# Side-chain preferences of a minibinder against a protein E-like domain

The target is the surface-adhesin protein E-like domain-containing protein from Betaproteobacteria bacterium.

Target sequence: MRRLLVAILFSAAVPASAGQWSAFDKGPNYEIYINLQSIRPLGDAKVRFQTVTNYESVMRYERLWYRSMTLTRVIDCKRQQFRIESASIYSKFFAEGQYLLNPQFPYDPKIIPVNSAVERLAGLLCSQYSPSEKKKTQT

Starting binder: MKKYPKYSKEEIKEYKKKVEELQKKNDGVGIPGVLMIEFYLDQGLDSDQAFVLYAKKYIEAVKEEKEKQ

A model of the two together, with the target as the first chain:
């Protein structure tokens, strides 16, 4: 991950200690980052990881105004499914500032949609942390 | 497979402006369960589609809340 290019979004170089966040997807009022240090193989072809979404326009949930949301997700590489394990919203970017609450999400496993951002991410994580991909990388 | 329209840059800009204006004017007391952008992304929509669907639901929720008052 080239940290210098990611820092352009915020007009300043990202400090080296903040390099755990890697930009993954960008929309009209948001950008999604994956926490590279959060990636954990769980066994049974499952990989857990965390993302944060920073919202350029303040977001609203009930009476709360938030700037970022974290999601903890599990990808099941065998079933090509994913689920949300937890979600949290925060008052500042990158899950900084005040924790506000855990918004409700469907927690049931879902089939990974074709041509989706989650499919691209699953491809990368499963190839790197799948037991079958570990055999391919021994050289 | 569901079809979602492609949105022009002008349409996206107008939705972004509308959401920002409503957020500034409306303290949002009692507006329930506005769906998150991530929910739409997890259904396979692209980043523009996910934003516009969120924006439409937010605008609808603000209107419904005002009509209850």
């Amino acid at each position: 991950m080239r940290r210098l290019l990611v820092a352009i979004l915020f007009s300043a170089a990202v400090p080296a200690s903040a390099g755990q966040w890697s930009a993954f997807d960008k929309g009209p009022n948001y950008e999604i980052y994956i926490n590279l240090q959060s990636i954990r193989p769980l066994g049974d072809a499952k990989v857990r990881f965390q993302t944060v979404t920073n919202y350029e326009s303040v977001m609203r949930y009930e009476r709360l105004w938030y700037r970022s949301m974290t999601l903890t997700r599990v990808i099941d590489c065998k079933r090509q499914q994913f689920r949300i394990e937890s979600a949290s919203i925060y008052s500042k970017f990158f899950a900084e500032g005040q924790y506000l609450l855990n918004p409700q999400f469907p927690y049931d496993p879902k089939i990974i949609p074709v041509n989706s951002a989650v499919e691209r991410l699953a491809g990368l994580l499963c190839s790197q942390y799948s037991p079958s991909e570990k055999k391919k990388t021994q050289t | 497979m569901k079809k979602y329209p492609k949105y022009s840059k002008e349409e996206i800009k107008e939705y972004k402006k509308k959401v920002e204006e409503l957020q500034k004017k409306n303290d949002g007391v009692g507006i329930p369960g506005v769906l998150m952008i991530e929910f739409y992304l997890d259904q396979g929509l692209d980043s523009d589609q996910a934003f516009v669907l969120y924006a439409k639901k937010y605008i609808e929720a603000v209107k419904e809340e005002k009509e209850k008052q």

All structures and binding outcomes here are computed predictions, untested by experiment.

## Design 1: V29E, F39Q, F51K

The predicted affinity of the V29E/F39Q/F51K variant comes out far behind that of its parent, the starting binder. In the parent, binder F39 rests on target F105 and P106, and binder F51 on target P28 and N29, while binder V29 is peripheral. The variant cannot be placed reliably, plausibly because two aromatic side chains become polar.

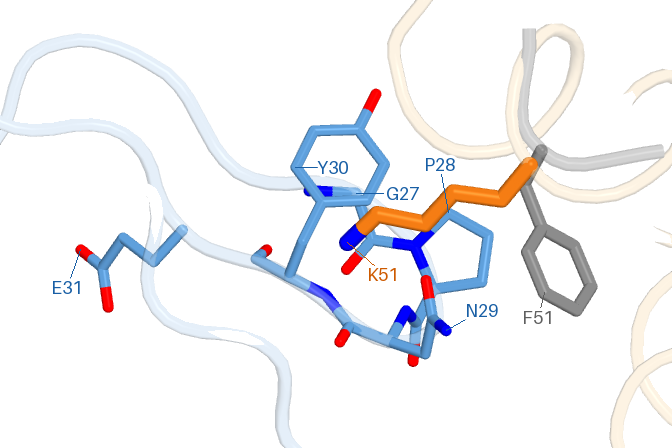
F51K overlaid on the parent's pose near target P28 and N29, with the old side chain gray, the new orange and target residues blue. These views use one predicted model apiece and draw its polar contacts as dashes; only those that persist from model to model count as bonds in the text.

## Design 2: F39L, D48N

With F39L and D48N, predicted affinity improves, and this design becomes the parent. Binder L39 keeps target P106 but gives up F105, and binder residue 48 only grazes target P28 in either form. Binder V34 gains target Y61, but two hydrogen bonds disappear elsewhere, so the contacts do not readily explain the improvement.

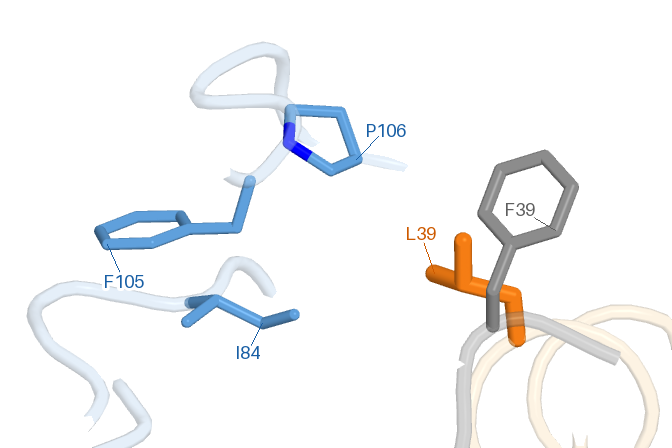
F39L beside target I84, F105 and P106.

## Design 3: F51L

Where F51L is made, modelled affinity slips, and the parent stands. The binder's phenylalanine spans target P28 and N29, whereas leucine reaches only P28. The broad ring probably covers this target loop better.

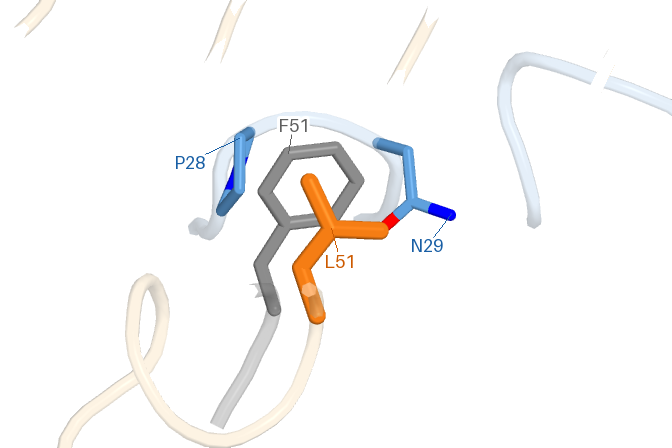
F51L beside target P28 and N29.

## Design 4: D27P, G33H

The D27P/G33H variant yields parity in predicted affinity and is not retained. Binder residue 27 stays at the fringe, near target W65. Binder H33 brushes more of the target than glycine does, including M59 and Y66, but forms no firm contact.

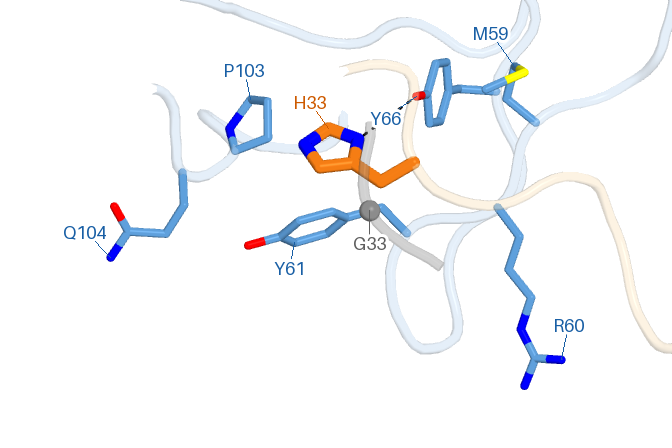
G33H near target Y61 and Y66, with the parent overlaid on the new pose.

## Design 5: K16I, I37L, N48E

For K16I, I37L and N48E, predicted binding moves sharply downward, and all are discarded. Binder I16 still touches target P28 but loses lysine's hydrogen bond to that backbone and its salt bridge to target E56. Binder residue 37 stays on target Y30, and 48 remains marginal. The lost polar contacts are a likely cause, though not an isolated one.

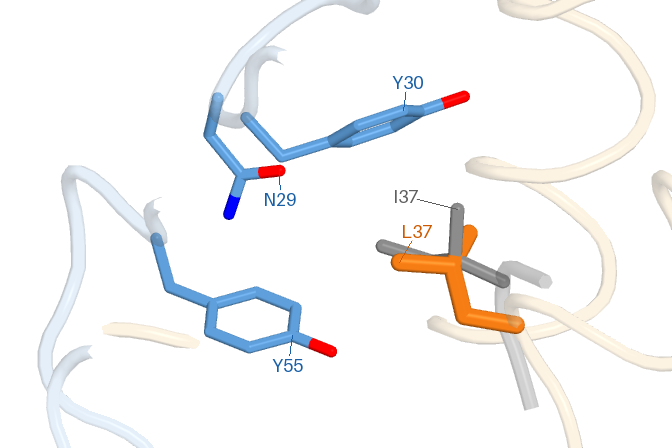
I37L beside target N29, Y30 and Y55.

## Design 6: V29A, L35I, F51L

Set against the parent, V29A/L35I/F51L falls far behind in computed affinity and is dropped. Binder L35 lies against target M69 and F105, whereas I35 finds no lasting contact. Binder L51 again loses target N29, and binder A29 is peripheral. Poorer packing at 35 may compound the known cost of F51L.

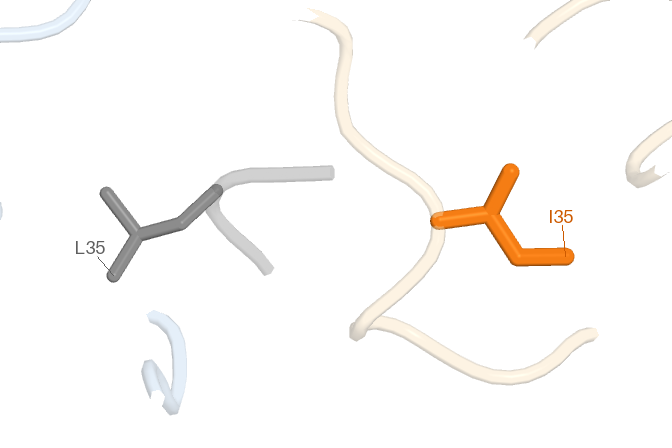
L35I, with the parent overlaid on the new pose and no target residue near enough to draw.

## Design 7: K16Y, G30D, V34G, Y54W

With K16Y, G30D, V34G and Y54W, expected affinity improves, and all four pass into the new parent. Binder Y16 replaces the salt bridge to target E56 with a hydrogen bond and packing. Binder G34 gives up valine's contacts with target Y61 and P103, but its backbone hydrogen-bonds to target Y55 and Y66, perhaps because glycine allows a closer approach. Binder W54 keeps target M59 and adds S57, while binder D30 makes only glancing contacts. No single mutation can be credited.

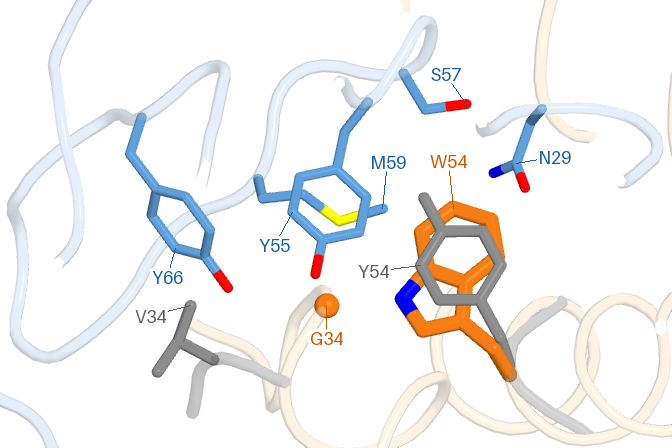
V34G and Y54W near target Y55, S57, M59 and Y66, with the parent overlaid on the new pose.

## Design 8: G33H

When G33H is made alone, predicted affinity climbs, and the mutation is carried forward. Where glycine hardly meets the target, binder H33 leans on target Y61 and hydrogen-bonds to Y66. The contrast with design 4 suggests that context matters, possibly the neighbouring binder G34 or the absence of D27P.

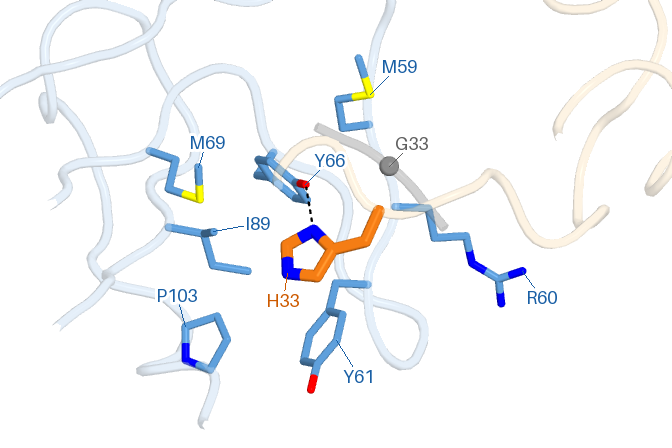
G33H beside target Y61, Y66 and P103.

## Design 9: I31L, L35M, L41M

The I31L/L35M/L41M variant gives a large loss in predicted affinity and is set aside. Binder residue 31 moves from target R60 and W65 to M59, binder M35 loses target L71, and binder M41 adds target I32 to Y30. All three remain hydrophobic, so shape appears to matter.

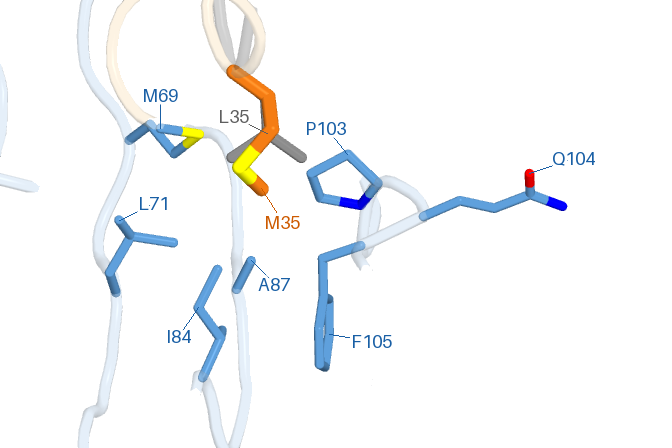
L35M beside target M69, L71 and F105.

## Design 10: G28A, G34K, I37K

G28A, G34K and I37K send predicted binding steeply downward, leaving the parent unchanged. No dependable complex emerges. In the parent, the backbone of binder G28 bonds to target R60, that of G34 bonds to target Y55 and Y66, and binder I37 meets target Y30. Added side chains may obstruct these close approaches, and lysine is costly to bury.

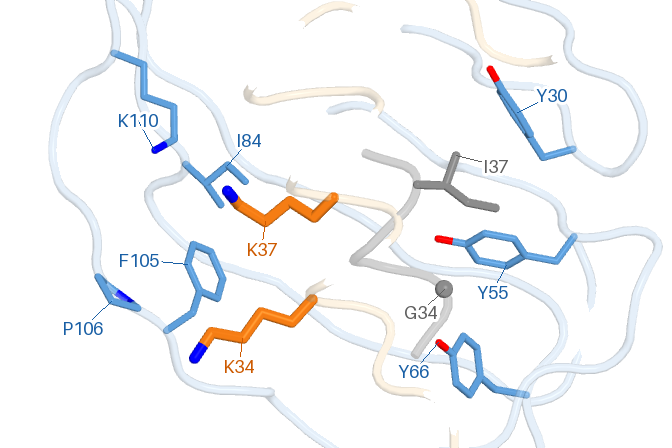
I37K and G34K overlaid on the parent's pose near target Y30, Y55 and Y66.

## Design 11: G34I, Q43M, S47Y

The modelled affinity of G34I/Q43M/S47Y trails far behind the parent's, and none is kept. The variant's placement is uncertain. Binder Q43 is marginal in the parent, but binder G34 and S47 are small hydrogen-bonding residues, the latter engaging the backbone of target K26. Bulk at either could crowd the interface.

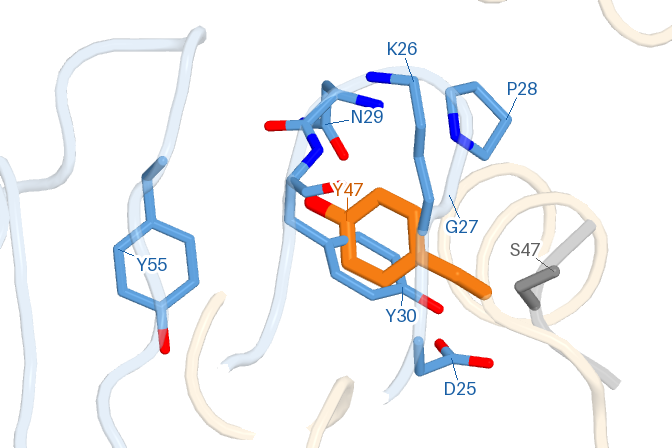
S47Y overlaid on the parent's pose near target D25, K26 and Y30.

## Design 12: L35V

With L35V, predicted affinity is greatly diminished, so leucine stays. Binder L35 nestles among target M69, L71 and F105, whereas the valine variant has no convincing binding mode. The shorter, β-branched side chain probably underfills this patch and may also suit the helix less well.

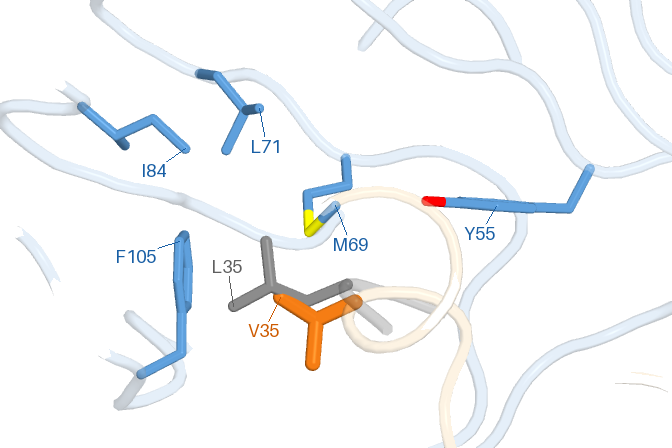
L35V near target M69, L71 and F105.

## Design 13: H33S

Where H33S is made, expected affinity is preserved, and the parent stands. Binder S33 loses histidine's packing against target Y61 and its hydrogen bond to Y66. The contacts do not explain this tolerance, which hints that design 8 benefits partly from replacing a flexible glycine.

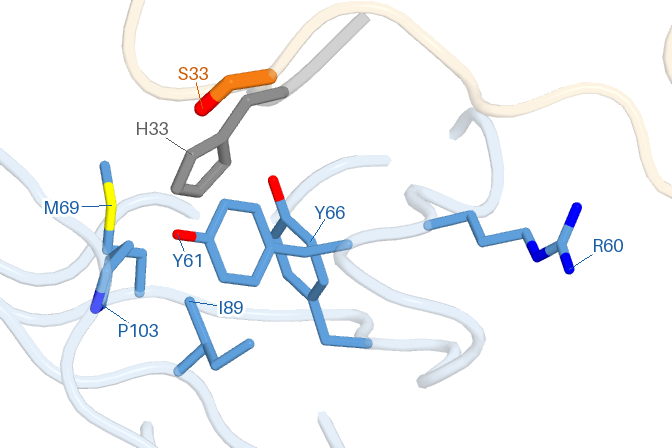
H33S beside target Y61 and Y66.

## Design 14: I31L, L35I, D42R, S47T

The I31L/L35I/D42R/S47T variant brings a loss in predicted affinity and is not adopted. Reversing the charge at binder position 42 exchanges a salt bridge with target R73 for one with D108, close to the like-charged target K110. The binder shifts: its L31 loses target W65, its I35 leaves target M69 and L71, and its T47 gains packing around target K26. The new contacts apparently fail to compensate.

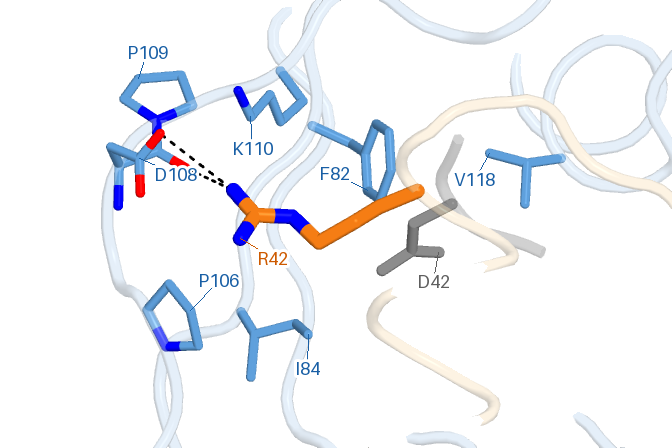
D42R beside target F82, D108 and K110.

## Design 15: L35F

L35F moves predicted binding in neither direction, and the parent is retained. Binder F35 keeps target M69 and F105 and trades L71 for I84, suggesting that this patch accommodates a larger hydrophobic group without rewarding it.

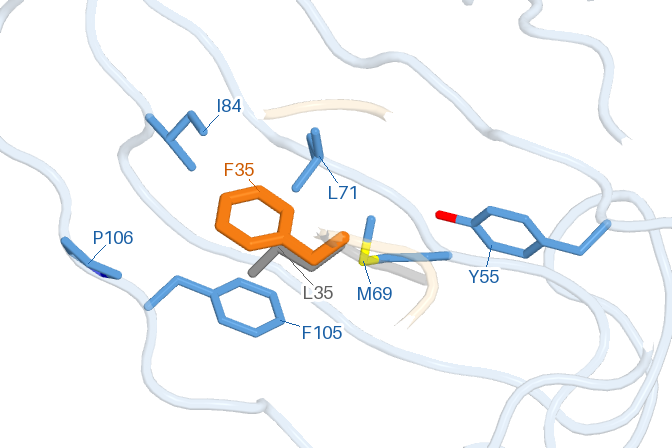
L35F beside target M69, L71, I84 and F105.

## Design 16: Q23M, D27P, I31N

The computed affinity of Q23M/D27P/I31N comes out ahead of the parent's, and all three are kept. Binder N31 replaces isoleucine's packing against target R60 and W65 with hydrogen bonds to the backbone of target V58 and R60, plus contact with M59. Binder M23 lies against target S57 and V58, losing glutamine's hydrogen bond. Binder P27 scarcely touches the target but may stiffen its own loop. Closer pairing with the target backbone plausibly outweighs hydrogen bonds lost at binder H33 and G34, although individual contributions are unresolved.

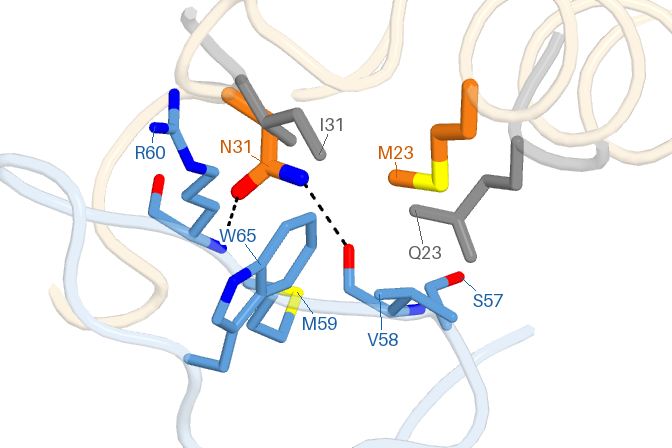
I31N and Q23M beside target S57, V58, M59, R60 and W65.

## What the predictions favor

Design 16 is the best overall, with a confidently modelled interface and predicted binding far better than the starting binder's. It carries K16Y, Q23M, D27P, G30D, I31N, G33H, V34G, F39L, D48N and Y54W.

Final binder: MKKYPKYSKEEIKEYYKKVEELMKKNPGVDNPHGLMIELYLDQGLDSNQAFVLWAKKYIEAVKEEKEKQ

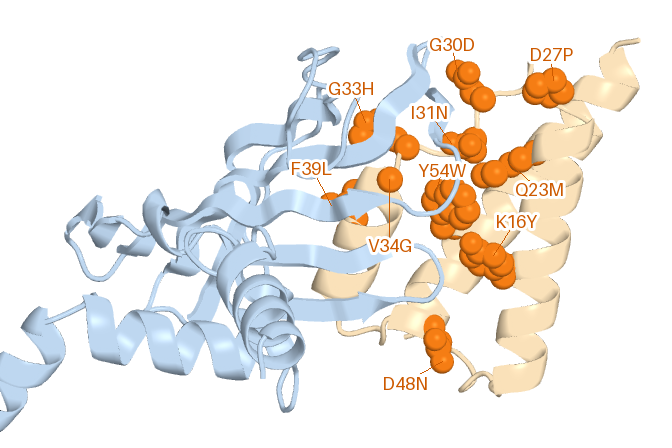
The final complex, with the target pale blue, the binder pale orange and side chains that differ from the start as orange spheres.

The clearest preferences come from single mutations. At binder position 35, the predictions favor leucine or phenylalanine against target M69 and F105. At 51, they prefer phenylalanine to leucine over target P28 and N29. At 33, near target Y61, histidine surpasses glycine in the later background, and serine does about as well.

Combined mutations give less direct support for binder G34, whose backbone meets target Y66, and N31, which bonds along the target backbone at V58 and R60. The same holds for binder Y16, M23 and W54, whose large side chains cover target P28, V58 and M59, respectively. The final model also retains hydrophobic binder I37 and L41 on target Y30, and acidic binder E38 and D42 facing target T53 and R73.

The predictions argue against valine, and probably isoleucine, at binder position 35. With less certainty, they also disfavor bulk at 34 and 47, lysine at the hydrophobic positions 37 and 51, and a positive charge at 42.